# Substitutions in a minibinder against D,D-heptose 1,7-bisphosphate phosphatase

The target was D,D-heptose 1,7-bisphosphate phosphatase.

Target sequence: MNKAVFLDRDGVINQLIVNPLTQEVESPNNPSELVILPGVIEALKKILKADYLLFIISNQPSYAKGKTSLENLFAVHDKLHSVFVENGILFSEYYYCYHHPEGIIPEYSIKCDCRKPGQKNVIDAIKKYNLDVNKSWFVGDQDMDIEFGKIAGTKTILIENELSISKRGKTNPDYFAKNLPQAVDIILKNES

Starting binder: MSREELEALYQALERRLKELLARYREAEARGGEEGEREALEIARQIMETIAQMQEVWRRKKHA

Modelled complex:
């Protein structure tokens, strides 16, 4: 069986954006807003060298909420993927959910078990990649990510990103880290 | 596939997405346990269709 590290994207891999008009904390709405956080590329390389499979599981509701176009969200991912390829980083899968039940785009304002903490994407990954969840990790910056990882049966690390303070504090992660490099050090120290 | 063929595929996926969304709304409107189960299955197909659109978009951009 294989071991995996599942990552949230925004606030773990790339910088969160503060909307200057609303002061809301958001994911990048277009590729020009995509900024990779310090040390992430090296951290991902270390995970791969330790024989972990890499996955992204991310909720991406900005189109459903009317903040940007669907093609802009595709372009943000394309830019991120290009950065990974250029650095020799191979993810096994990227799982995005573009739906939000409280969205304003009717076609994307639906309920789905693909949106975290719904388990559809992690169940699919376990079957497709023959994963041992007990040897696998979920790293995220919000309580939703910890809830998701606990339900799935992974070990959990909460990234204490300063911009996501309002989205955490109500779960019991296995570990805390200030950033992905520190989370990776924890993973590599606790392999067993 | 040519850029023209990829564009045609993307448009076909957009039409499929619209058809799935209409079916989702019919299942949601019927309600009950069966309508909710059907709506969930359609929501999964919508997600698969969007993932296909994203891949076709990527190939089109880089063609």
């Amino acid at each position: 069986m294989n071991k995996a590290v599942f990552l949230d994207r925004d606030g773990v891999i790339n910088q969160l954006i503060v909307n200057p008009l609303t002061q809301e904390v958001e994911s990048p709405n277009n590729p020009s807003e995509l900024v990779i956080l310090p040390g992430v590329i090296e951290a991902l390389k270390k995970i791969l060298k330790a024989d972990y499979l890499l996955f992204i599981i991310s909720n991406q509701p900005s189109y459903a909420k009317g903040k940007t176009s669907l093609e802009n969200l595709f372009a943000v991912h394309d830019k991120l993927h290009s950065v990974f390829v250029e650095n020799g980083i191979l993810f096994s899968e990227y799982y995005y959910c573009y739906h939000h039940p409280e969205g304003i785009i009717p076609e994307y304002s639906i309920k789905c078990d693909c949106r975290k903490p719904g388990q559809k994407n992690v169940i699919d990954a376990i079957k497709k990649y023959n994963l041992d969840v007990n040897k696998s990790w979920f790293v995220g910056d919000q309580d939703m990510d910890i809830e998701f990882g606990k339900i799935a049966g992974t070990k959990t690390i909460l990234i204490e990103n300063e911009l996501s303070i309002s989205k955490r504090g109500k779960t019991n992660p296995d570990y805390f880290a200030k950033n992905l490099p520190q989370a990776v050090d924890i993973i590599l120290k606790n392999e067993s | 596939m040519s850029r023209e063929e990829l564009e045609a595929l993307y448009q076909a996926l957009e039409r499929r997405l619209k058809e799935l969304l209409a079916r989702y709304r019919e299942a949601e409107a019927r309600g009950g346990e069966e309508g909710e189960r059907e709506a969930l299955e359609i929501a999964r197909q919508i997600m698969e269709t969007i993932a296909q659109m994203q891949e076709v978009w990527r190939r089109k951009k880089h063609a």

All structures and binding outcomes described here came from computation, and none was measured experimentally.

## 1. R44K

Binder Arg44, on helix 2, formed a salt bridge with target Asp113 and lay against Lys120. Compared with the starting design, the first parent sequence, R44K was predicted to be about equivalent and was not kept. Lysine lost the Lys120 contact but preserved the salt bridge, suggesting that either positive side chain could serve.

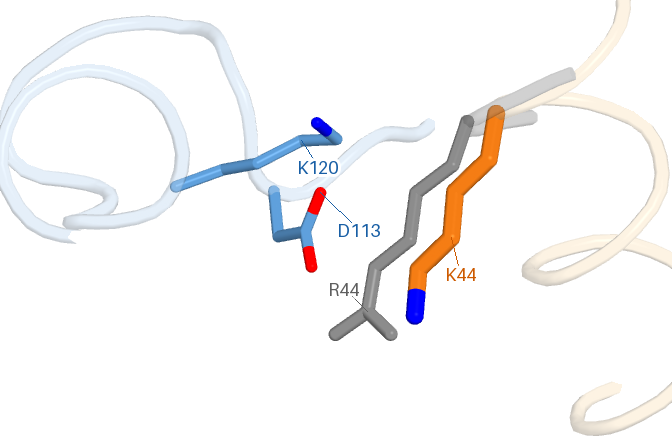
R44K near Asp113 and Lys120, with the old side chain gray, the new one orange and target residues blue. In every panel, a dashed line is a polar contact in that particular model; the text goes by what most predictions agree on, which may be fewer bonds.

## 2. I50W

Binder Ile50, midway along helix 2, nestled among target Phe74, Tyr98 and Tyr108. Scoring placed I50W far below the parent sequence. The candidate could not be positioned reliably, perhaps because tryptophan was too bulky for this aromatic cluster.

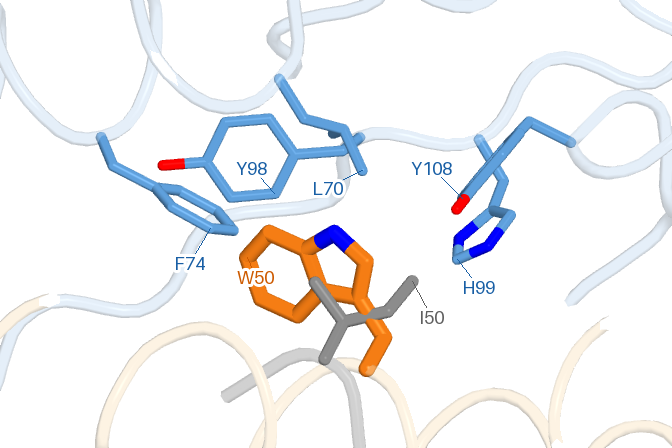
I50W among target Phe74, Tyr98 and Tyr108.

## 3. R44D and W57I

This candidate replaced binder Arg44, the partner of target Asp113, and Trp57, which covered target Phe74, Ala75 and Asp78. Under R44D and W57I, predicted binding was far worse. No dependable complex emerged. Charge repulsion at Asp113 or the loss of a broad ring could each have been responsible.

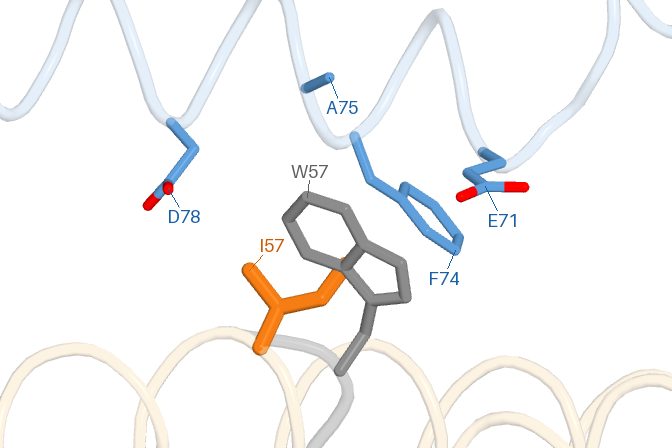
W57I beside target Phe74, Ala75 and Asp78.

## 4. M47Y

Binder Met47, on helix 2, touched target Cys97, His99 and Cys114. M47Y was predicted to improve binding and became the parent sequence. Tyrosine kept both cysteine contacts and hydrogen-bonded to target Asn121, while binder Ile50 gained contact with target Leu70. A ring tipped with a hydroxyl apparently suited a site offering both packing and a polar partner.

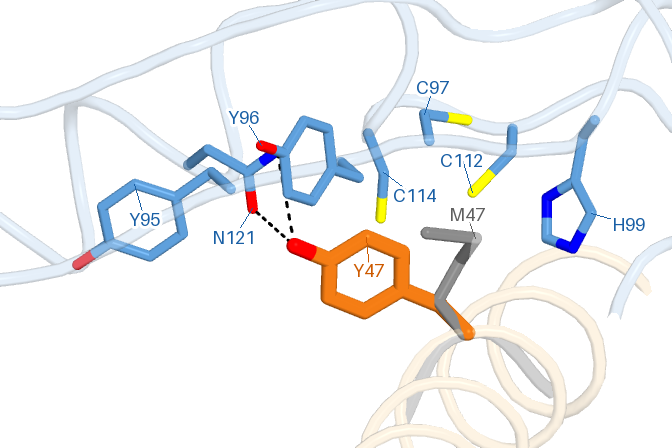
M47Y near target Cys97, Cys114 and Asn121.

## 5. R25E

Binder Arg25, on helix 1, only grazed target Glu107. Scoring put R25E roughly level with the parent sequence, which was retained. Glutamate made no lasting contact, so this peripheral charge probably mattered little.

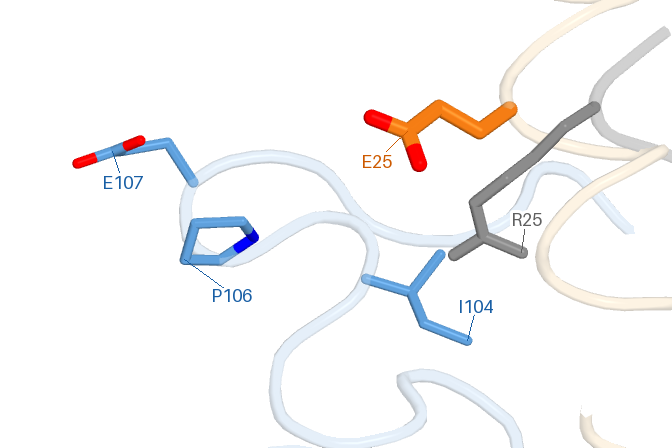
R25E near target Pro106 and Glu107.

## 6. L17F and A43E

In the parent sequence, binder Leu17 on helix 1 had no persistent target contact, whereas Ala43 on helix 2 sat against target Cys112. Under L17F and A43E, binding was expected to be far worse. The binder's placement became uncertain. Glutamate may have crowded Cys112 and repelled the neighboring Asp113, although an effect of the phenylalanine could not be excluded.

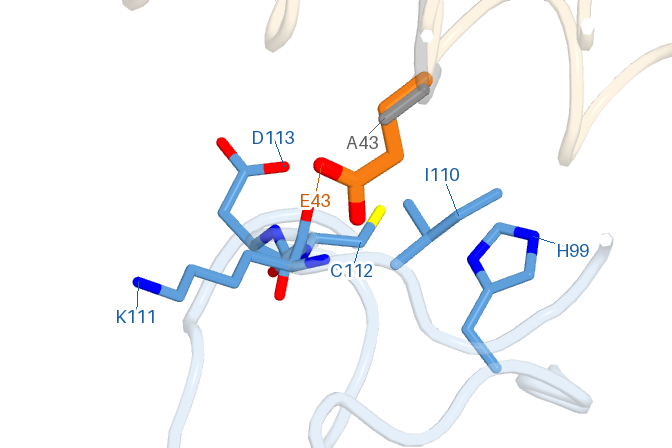
A43E, overlaid on the earlier design's pose, near target Cys112 and Asp113.

## 7. Y47I

Binder Tyr47 lay against target Cys97 and Cys114 and hydrogen-bonded to Asn121. Relative to the parent sequence, Y47I was predicted to be worse. Isoleucine touched target His99 and Cys114 but could not form the hydrogen bond, and binder Ala43, Ile46 and Ile50 each lost a contact. As with methionine, nonpolar packing alone seemed a poorer match than tyrosine.

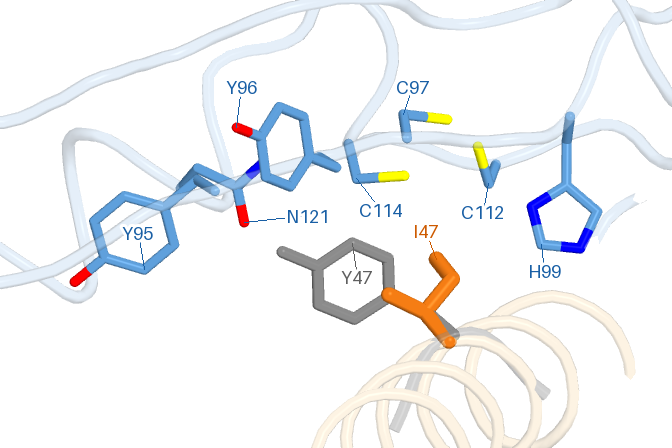
Y47I near target His99, Cys114 and Asn121.

## 8. Q54L and K61D

Toward the end of helix 2, binder Gln54 touched target Phe74 and hydrogen-bonded to Tyr98, while binder Lys61 formed a salt bridge with target Asp78. Scoring placed Q54L with K61D far above the parent sequence, and both were carried forward.

Leucine settled against target Phe74, His77 and Tyr96, whereas Asp61 lay near the similarly charged Asp78. Elsewhere, binder Glu48 gained a salt bridge to target Lys120, and Tyr10 lost its hydrogen bond to target Glu71. Better burial among the rings plausibly outweighed the unfavorable charge, but neither substitution was tested alone.

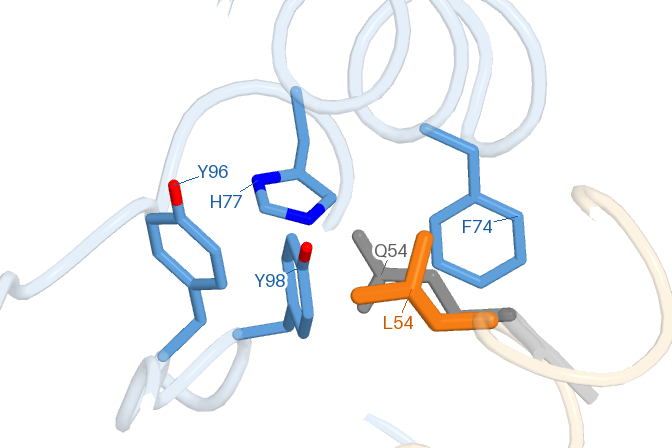
Q54L among target Phe74, His77, Tyr96 and Tyr98.

## 9. I46M

Binder Ile46, on helix 2, contacted target His99 and Ile110. Under I46M, predicted binding was better, and this candidate became the parent sequence. Methionine kept Ile110 and exchanged His99 for Glu107. Binder Lys18 also reached Glu107, although the Glu48 salt bridge disappeared. A longer, flexible side chain may have followed this target loop more closely.

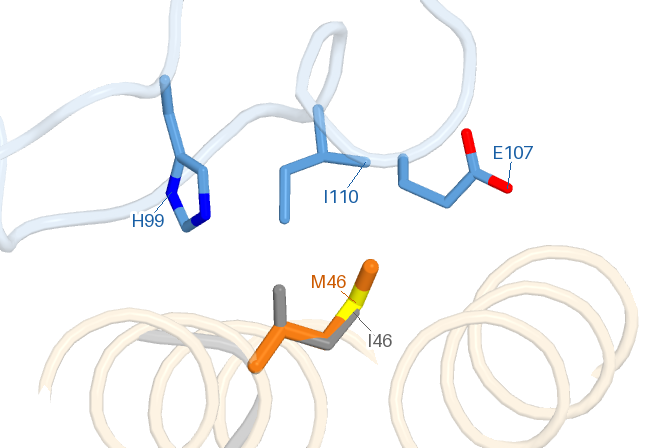
I46M near target His99, Glu107 and Ile110.

## 10. E28D

Binder Glu28, on helix 1, had no stable contact with the target. E28D was predicted to be about equivalent to the parent sequence and was not adopted. Aspartate likewise stayed clear of the interface, probably explaining the lack of effect.

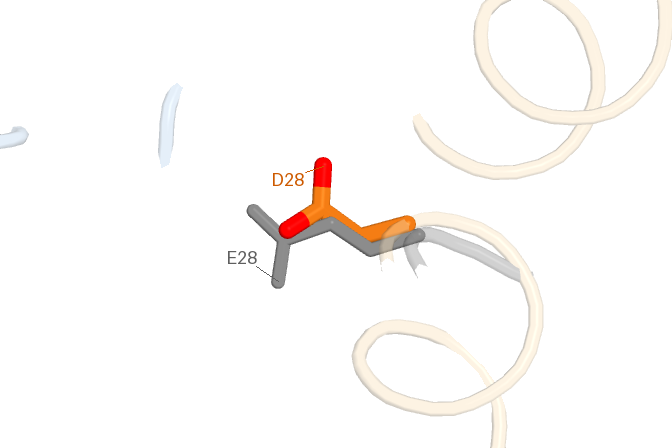
E28D, with no target residue close enough to be drawn.

## 11. K18E and L21Y

On helix 1, binder Lys18 touched target Glu107, and Leu21 touched Pro106 and Glu107. Scoring placed K18E with L21Y below the parent sequence. The binder adopted a different pose, with Glu18 near the negative target Asp113 and Tyr21 against Pro117 and Gly118, hydrogen-bonding to the backbone of Arg115 and Gly118. Repulsion between Glu18 and Glu107 may have disfavored the original arrangement.

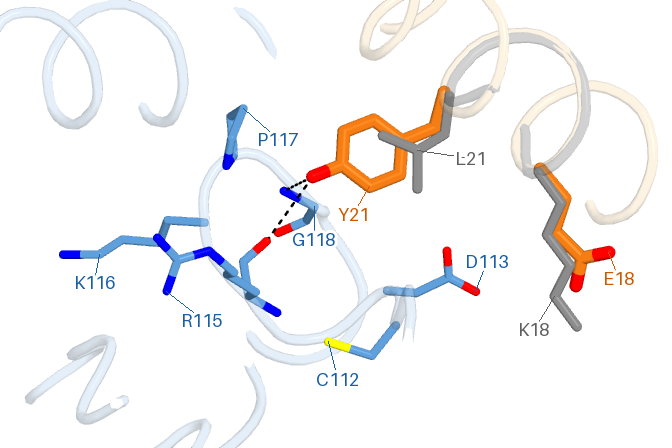
K18E and L21Y near target Asp113, Arg115, Pro117 and Gly118, with the old binder overlaid on the new pose.

## 12. M46I and Y47M

Binder Met46 contacted target Glu107 and Ile110. Tyr47 now touched target Tyr96, Cys97, Cys114 and Asn121, hydrogen-bonding to Asn121 and the Tyr96 backbone. Under M46I and Y47M, which restored the starting residues, predicted binding was far worse. Ile46 retained only Ile110, and Met47 made neither hydrogen bond. Their shares of the decline were not separated, but it agreed with the earlier gains at each position.

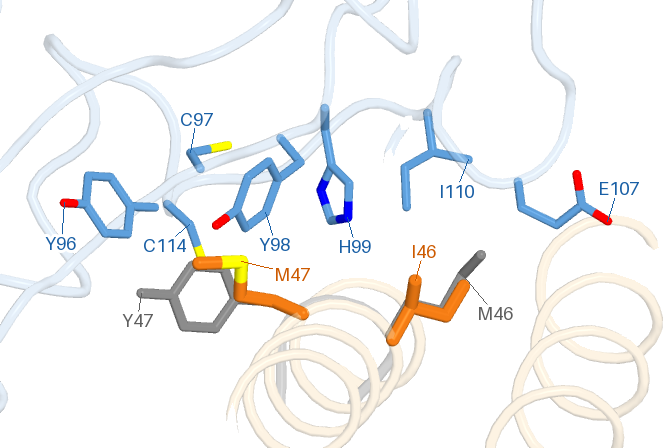
M46I and Y47M near target Tyr96, Cys97, Glu107, Ile110 and Cys114.

## 13. R58I

Binder Arg58, on helix 2, lay against target Asp78 and His81, forming a salt bridge with the former and a hydrogen bond with the latter. R58I was predicted to be far worse than the parent sequence. No credible docking arrangement remained. Isoleucine could supply neither interaction, and removing the positive charge may also have left the repulsion between binder Asp61 and target Asp78 uncompensated.

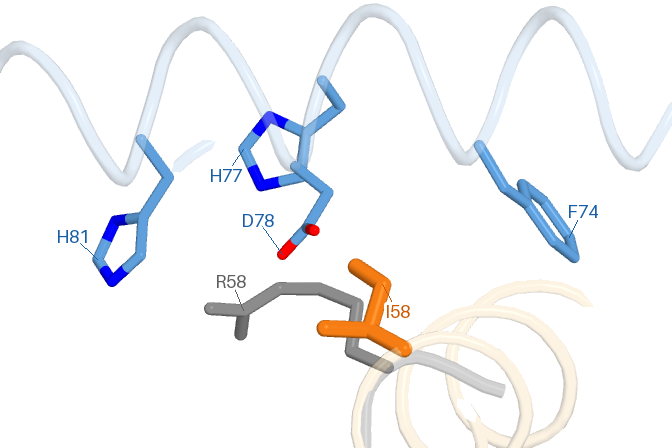
R58I, overlaid on the earlier design's pose, near target Asp78 and His81.

## 14. L21Y

Binder Leu21, which rested on target Pro106 and Glu107, was here replaced alone. Scoring put L21Y about level with the parent sequence, which again stood. Tyrosine kept both contacts and added target Ile110 without evident benefit. This tolerance implicated K18E, alone or in combination, in the decline of candidate 11.

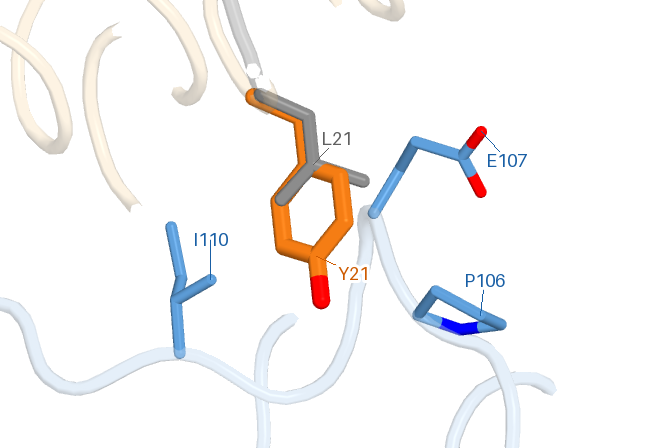
L21Y beside target Pro106, Glu107 and Ile110.

## 15. Y24V and R25F

On helix 1, binder Tyr24 leaned on target Ile110 and hydrogen-bonded to the Lys111 backbone, while Arg25 only brushed target Pro106, Ser109 and Ile110. Under Y24V and R25F, binding was expected to be far worse. The complex could not be modelled with confidence. Losing the tyrosine's reach and hydroxyl was the likelier cause, since position 25 had tolerated glutamate, but phenylalanine there was never tested alone.

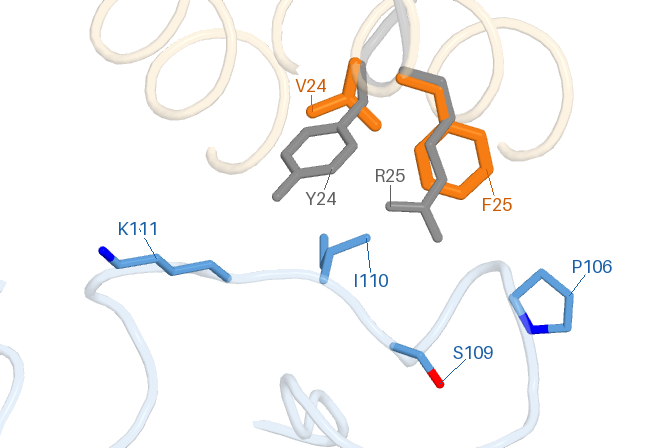
Y24V and R25F, overlaid on the earlier design's pose, near target Pro106, Ser109, Ile110 and Lys111.

## What the predictions favored

Candidate 9, carrying I46M, M47Y, Q54L and K61D, was the best overall. It had a confidently modelled interface and was predicted to bind far better than the starting design.

Final binder: MSREELEALYQALERRLKELLARYREAEARGGEEGEREALEIARQMYETIAQMLEVWRRKDHA

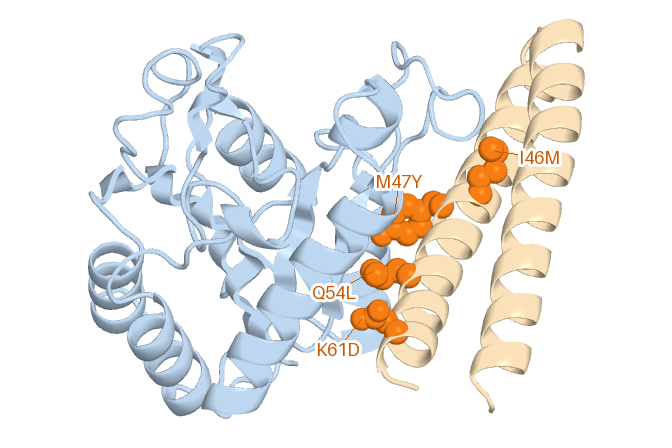
The final complex, with the target pale blue, the binder pale orange and side chains differing from the start as orange spheres.

Helix 2 carried most of the interface. The predictions favored flexible methionine at binder position 46 against target Ile110, tyrosine at 47 for packing and hydrogen bonding to Asn121, isoleucine over tryptophan at 50, and arginine at 58 facing Asp78 and His81. Either arginine or lysine served at 44, opposite target Asp113.

Paired substitutions gave more tentative support to leucine at 54 and tryptophan at 57, both over target Phe74, and to keeping binder Ala43, Lys18 and Tyr24. Asp61 had no demonstrated benefit of its own, and positions 21, 25 and 28 tolerated the single substitutions tried. The predictions argued against excess bulk at 50, loss of the polar groups at 47 and 58, and, less certainly, acidic side chains at 18, 43 and 44 near target Glu107 and Asp113.